Target, a DUF4160 domain-containing protein from Castellaniella: MATILRFEGWRVVIYPNDHRPPHVHVIGHDAEAVFWLNCPHGPPEPARIAGLAHHTLSRIRKRLEAHAHLLCLHWSMTHDDL

Starting binder, a nanobody (VHH): QVQLQESGGGVVGPGGSLRLACAFSGRIGSGTILAWFRQTPGEERDFVAAIPWATDSPSYGDFVEGRFTITRDNAKNTVNLQMNFLKPEDTADYYCAAVVWGRNGSSRLYWGQGTQVTVSS

Folding the sequences together gives this model.
Amino acid sequence: MATILRFEGWRVVIYPNDHRPPHVHVIGHDAEAVFWLNCPHGPPEPARIAGLAHHTLSRIRKRLEAHAHLLCLHWSMTHDDL
Amino acid sequence: QVQLQESGGGVVGPGGSLRLACAFSGRIGSGTILAWFRQTPGEERDFVAAIPWATDSPSYGDFVEGRFTITRDNAKNTVNLQMNFLKPEDTADYYCAAVVWGRNGSSRLYWGQGTQVTVSS
Repeated sequence: MATILRFEGWRVVIYPNDHRPPHVHVIGHDAEAVFWLNCPHGPPEPARIAGLAHHTLSRIRKRLEAHAHLLCLHWSMTHDDL
Repeated sequence: QVQLQESGGGVVGPGGSLRLACAFSGRIGSGTILAWFRQTPGEERDFVAAIPWATDSPSYGDFVEGRFTITRDNAKNTVNLQMNFLKPEDTADYYCAAVVWGRNGSSRLYWGQGTQVTVSS
């Protein structure tokens, strides 16, 4: 497990045992979301949203978009580095 | 396949500047992301900077703090890292990397051999 970003009480992580397509988990105190990365250029898309207000989801989405290439790099390092 | 070769490393005093270059060969598609990483002995590689080949949308690691600039030169097939205001903690081996994304969400990751940067008084 690699924590790639932290913001506003959220952690953005990539699990080494997860399957394609490239995605991240956004983990908070009482909630978790999953976003498809749509590598290499994004934009990240919500795949699973549970217990998140629209405003919170929008802020998460913006932060992920700002780092889309970095997140795709880390997915590749975790799953595709030979 | 992609081959990468770094150059431009060396020894410089604190506050100094260096410009690293990464020459690459092979076909670079719109799904390619070029990056610099650095590594000190006994540590994992740290992300320094990335730029997609297709767009001018660079990203930087937090420790960069505006001191480094990644650029690409499509005509020369190079990606460069301008490093200013260097500190002793910037001492590391600097690696160029390329991630080539294909269909189906898979990728290939290529690394250069590295170039040493040493910042000492």

The site combined a helical stretch of the target, H69 to M77, with loops carrying R20, P22, C39 to H41 and H79 to L82. The binder's W101 (CDR3) lay against target P22, C39, P40, C72, W75 and S76, while framework residues F37 and F47 covered target M77, L70 and L73.

Every structure and binding outcome here came from computation, not experiment. Numbering is sequential along each chain, not by an antibody scheme. Each step mutated the incumbent, the best binder so far, and was compared with it.

## Step 1

Summary line: I33L + N104S + S107L and predicted binding. Direction: downward. The binder adopted a different pose, with residue 33 (CDR1) moving from target P40 and H69 to L70 and L73. In CDR3, residue 107 traded hydrogen bonds to target S76 and D80 for nonpolar contact with L73 and L82, and residue 104 lost its faint touch on target R20. No single mutation could be blamed.

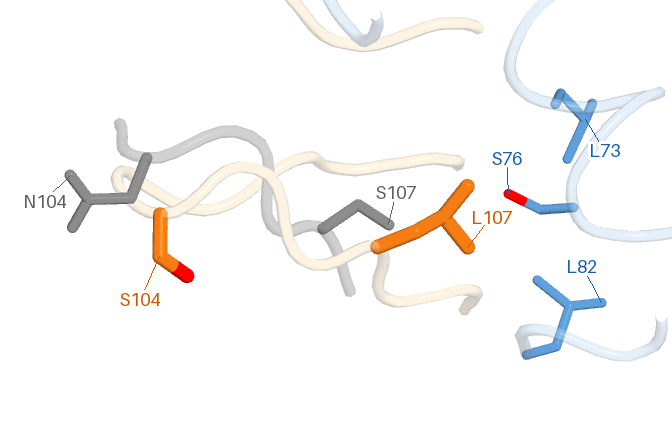
S107L and N104S near target L73, S76 and L82, with the old binder overlaid on the new pose; old side chains are gray, new ones orange and target residues blue. The close-ups each come from a single predicted structure, whose polar contacts are dashed; the text counts only contacts that most of the models share.

## Step 2

Note on S107K: predicted binding went down sharply. The lysine formed a salt bridge with target D81 and hydrogen bonds to the H79 and D81 backbone. However, the serine's bonds disappeared, and binder W101 lost target W75 and S76. The long, charged side chain may have disturbed how CDR3 sat.

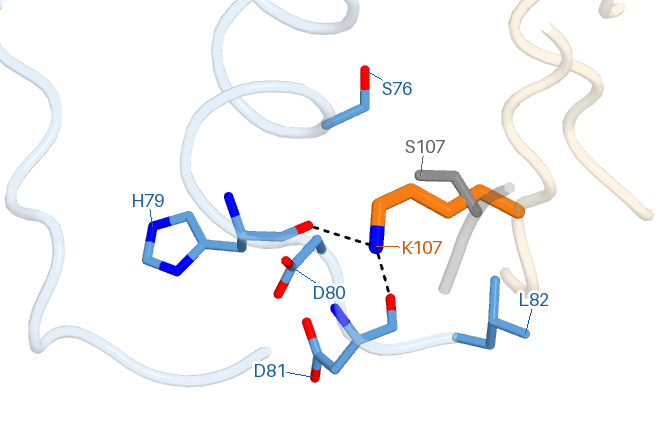
S107K with target S76 and H79 to L82.

## Step 3

The I33V + S107Y + L109I mutations spared predicted affinity. The shorter V33 only grazed the target, Y107 rested on target S76 and bonded to the H79 backbone, and I109 (CDR3) kept contact with target M77. The hydrogen bonds of binder S107 thus seemed replaceable, at least in this combination.

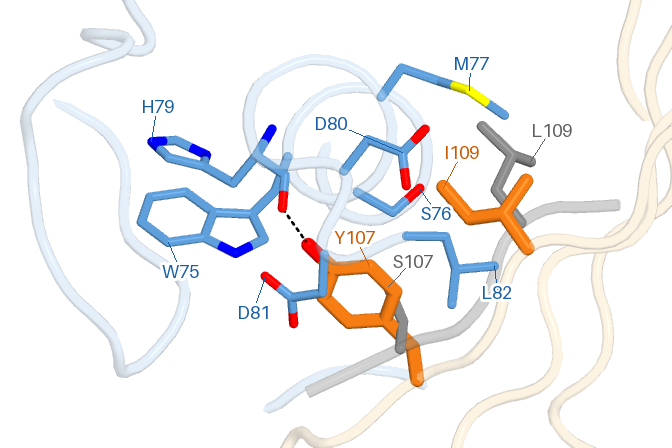
S107Y and L109I with target S76, M77, H79, D80 and D81.

## Step 4

The binder with S106D was a predicted hit comparable to the incumbent. This CDR3 position went from brushing target R20 and D80 to forming a salt bridge with R20. Binder W101 meanwhile lost target W75 and S76, which may have offset the new charge pair.

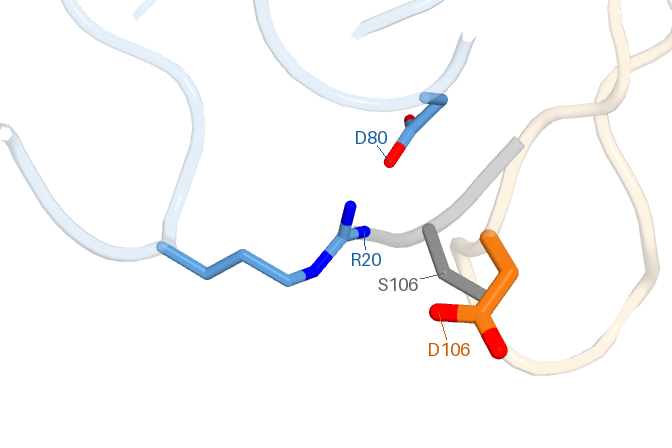
S106D with target R20 and D80.

## Step 5

The outcome of W101Q was a large loss of predicted binding. No reliable pose emerged. The tryptophan had spanned the largely nonpolar patch around target C39, P40 and C72, which a flexible, polar glutamine was probably ill suited to cover.

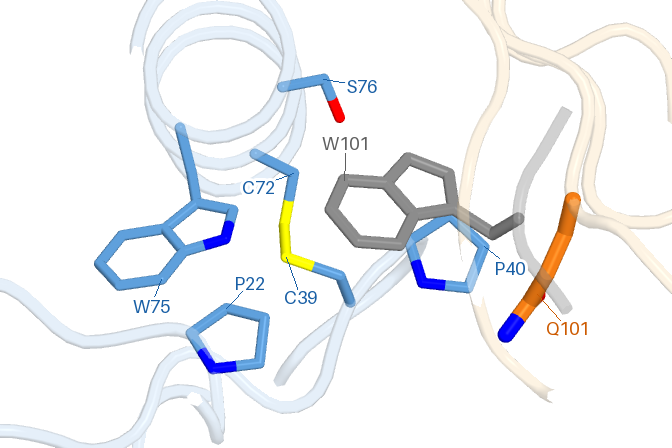
W101Q with target P22, C39, P40, C72, W75 and S76.

## Step 6

The predicted effect of S57L + L109F on binding was neutral. Residue 57 (CDR2) lost its marginal contact with target H69. F109 retained the leucine's contacts with target M77 and D81 and added S76, so the position appeared to accept extra bulk without clear benefit.

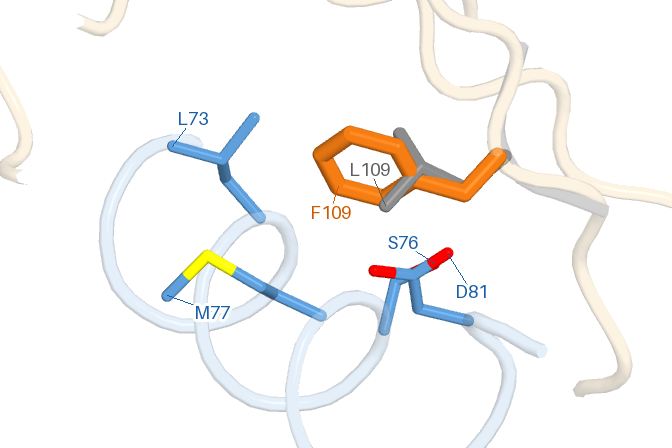
L109F with target L73, S76, M77 and D81.

## Step 7

Summary line: G31S + P52H and predicted binding. Direction: upward. S31 (CDR1) settled against target P40, which the glycine had only skimmed. H52 (CDR2) kept the proline's contact with target H69, reached P40 and hydrogen-bonded to H41. Fuller coverage of this target loop plausibly helped, and both mutations entered the incumbent.

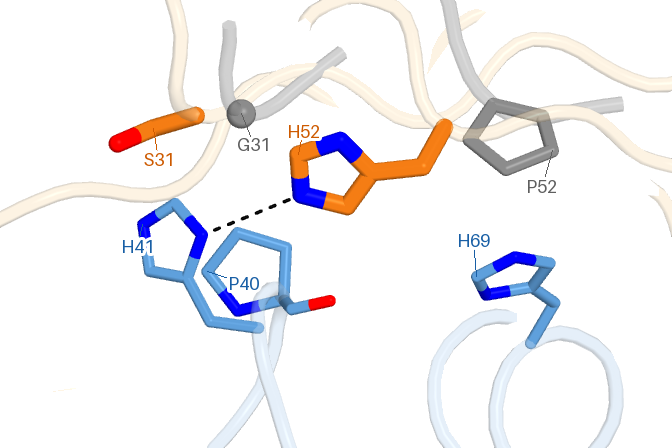
P52H and G31S with target P40, H41 and H69.

## Step 8

Note on T55R + L109T: predicted binding fell steeply. R55 (CDR2) reached target H41, where the threonine had held no lasting contact. T109 exchanged packing against target M77 and D81 for a hydrogen bond to S76, and binder F37 lost target L73. Thinner nonpolar coverage of the helix may have outweighed the gains.

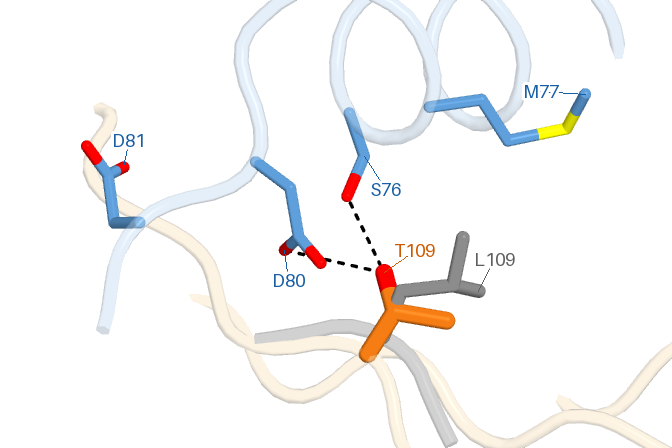
L109T with target S76, M77, D80 and D81.

## Step 9

The A50L + V100L + W101F mutations compromised predicted affinity. L50 (CDR2) pressed against target H69 and L70, reaching further than alanine, while residue 100 (CDR3) still made no stable contact. F101 held target C39, P40 and C72 but gave up P22, W75 and S76. Binder I33 and A35 also lost target L73, and the cost could not be assigned to one mutation.

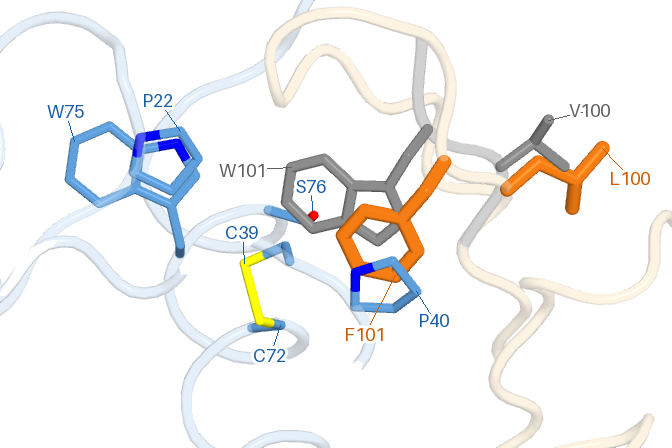
W101F and V100L with target P22, C39, P40, C72, W75 and S76.

## Step 10

The binder with I33N + S107D was a far weaker predicted hit than the incumbent. N33 bonded to the backbone of target H69 but left P40, while D107 paired with target R20 and no longer bonded to D80. The pose shifted, pulling binder F37 and F47 off target L73. The new polar bonds apparently could not compensate for the lost packing.

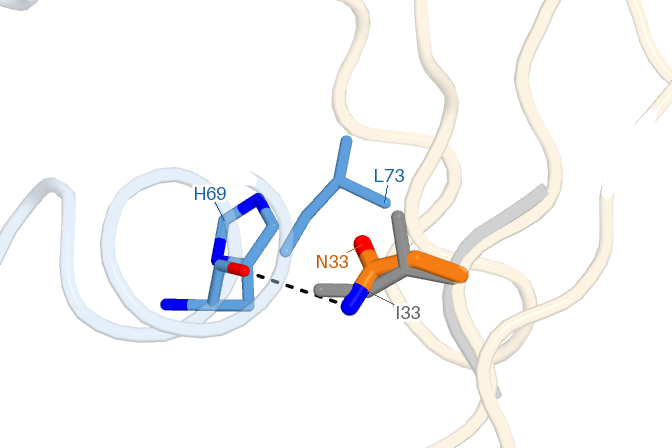
I33N with target H69 and L73, the old binder overlaid on the new pose.

## Step 11

The outcome of V99A + N104D was no real change in predicted binding. A99 (CDR3) drew back from target L73 and S76, and D104 turned a slight contact with target R20 into a salt bridge. Binder S107 switched from target D80 to D81. Either mutation might have masked an effect of the other.

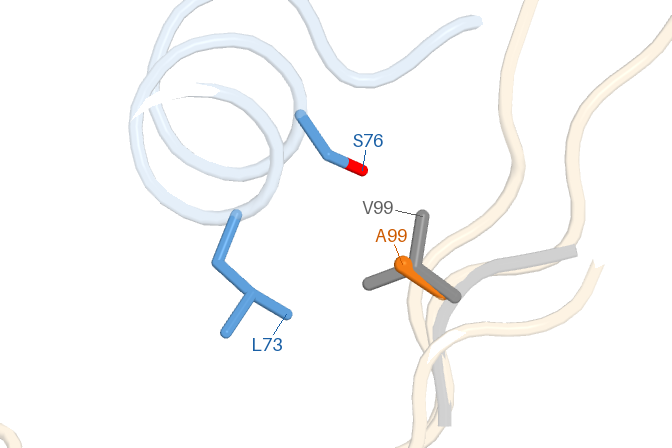
V99A with target L73 and S76.

## Step 12

The predicted effect of A50L + H52P + L109T on binding was favorable. L50 covered target H69, L70 and L73, a surface suited to leucine. The restored P52 touched only target H69, and T109 kept target M77, unlike in step 8. All three were carried forward. A50L and L109T had each appeared in a weaker design, suggesting that the surrounding mutations mattered.

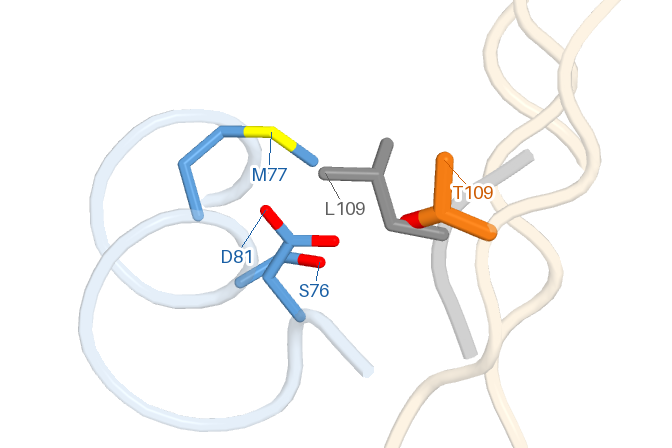
L109T with target S76, M77 and D81.

## Step 13

Summary line: S57T and predicted binding. Direction: none. The serine had only brushed target H69, and the threonine made no persistent contact, so this peripheral position seemed to contribute little.

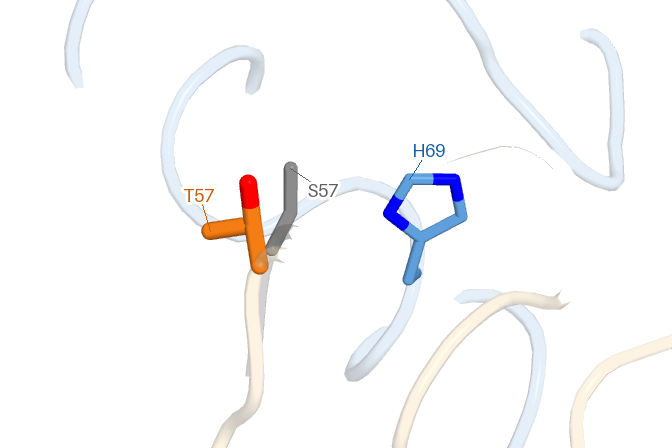
S57T with target H69.

## Step 14

Note on L50H + P52R + S106D: predicted binding dropped heavily. No dependable pose was found. S106D alone had been neutral earlier, which pointed tentatively to the CDR2 pair. Polar histidine and bulky, charged arginine may have fitted poorly where leucine and proline had lain against the target helix.

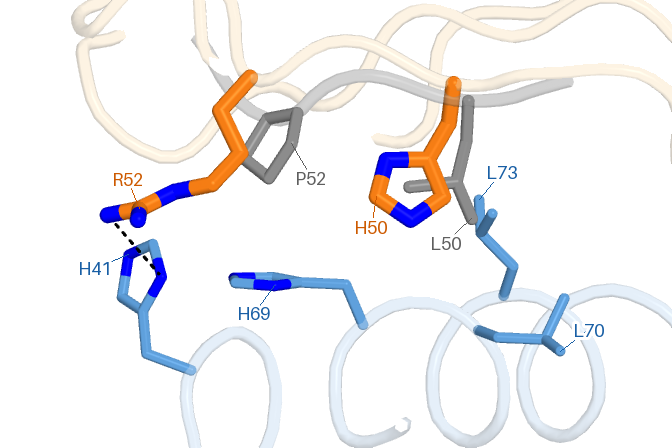
L50H and P52R with target H41, H69, L70 and L73.

## Step 15

The T55R + S57T + W101F mutations boosted predicted affinity. Residue 55 went from grazing target H69 to lying against H41, while residue 57 remained marginal. F101 released target W75 but kept C39, P40, C72 and, unlike in step 9, S76. All three joined the incumbent. S57T alone had been neutral, but the shares of the other two could not be separated.

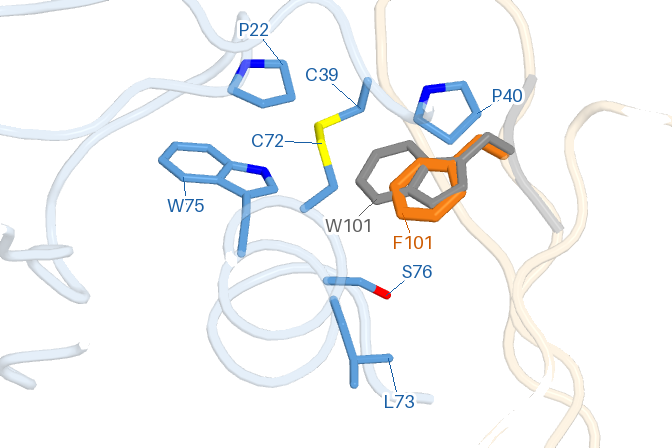
W101F with target C39, P40, C72, W75 and S76.

## Step 16

The binder with V99A was a stronger predicted hit than the incumbent, and replaced it. The valine had packed against target L73, whereas alanine only skimmed L73 and S76. Binder A35 gained contact with target L73 as L50 lost it, and binder S107 formed a backbone-to-backbone hydrogen bond with target D81. The smaller residue may have let its neighbors settle, although step 11, with N104D on an earlier incumbent, had shown no gain.

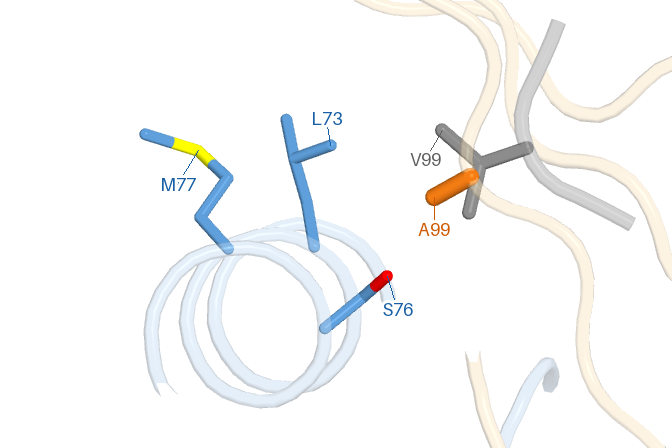
V99A with target L73, S76 and M77.

## What the target wanted

The best design overall: QVQLQESGGGVVGPGGSLRLACAFSGRIGSSTILAWFRQTPGEERDFVALIPWARDTPSYGDFVEGRFTITRDNAKNTVNLQMNFLKPEDTADYYCAAAVFGRNGSSRTYWGQGTQVTVSS

It carried G31S + A50L + T55R + S57T + V99A + W101F + L109T. Its predicted binding was far better than that of the starting binder, and its interface was modelled with confidence.

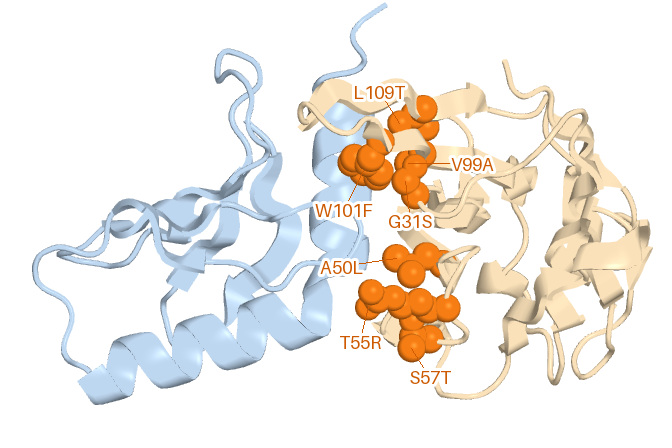
The whole final complex, with the target pale blue, the binder pale orange and side chains that differ from the start as orange spheres.

The predictions favored an aromatic residue at binder position 101, over target C39, P40 and C72. They also favored nonpolar coverage of the target helix: binder I33, L50 and P52 on H69, binder A35, F37 and F47 on L73, and binder F37 and W111 on M77. A small alanine suited position 99 in the final setting.

Around this core, binder S31 and R55 met target P40 and H41. Small polar residues suited the end of CDR3, where S107 bonded to the backbone of target D81 and T109 bonded to target S76 while still touching M77.

The predictions disfavored glutamine at binder position 101 and lysine at 107. Less certainly, because they came in combinations, they disfavored asparagine at 33, aspartate at 107, and histidine at 50 with arginine at 52. Designs that added a salt bridge to target R20 or D81 never improved predicted binding, so preserving the packing looked like the better priority.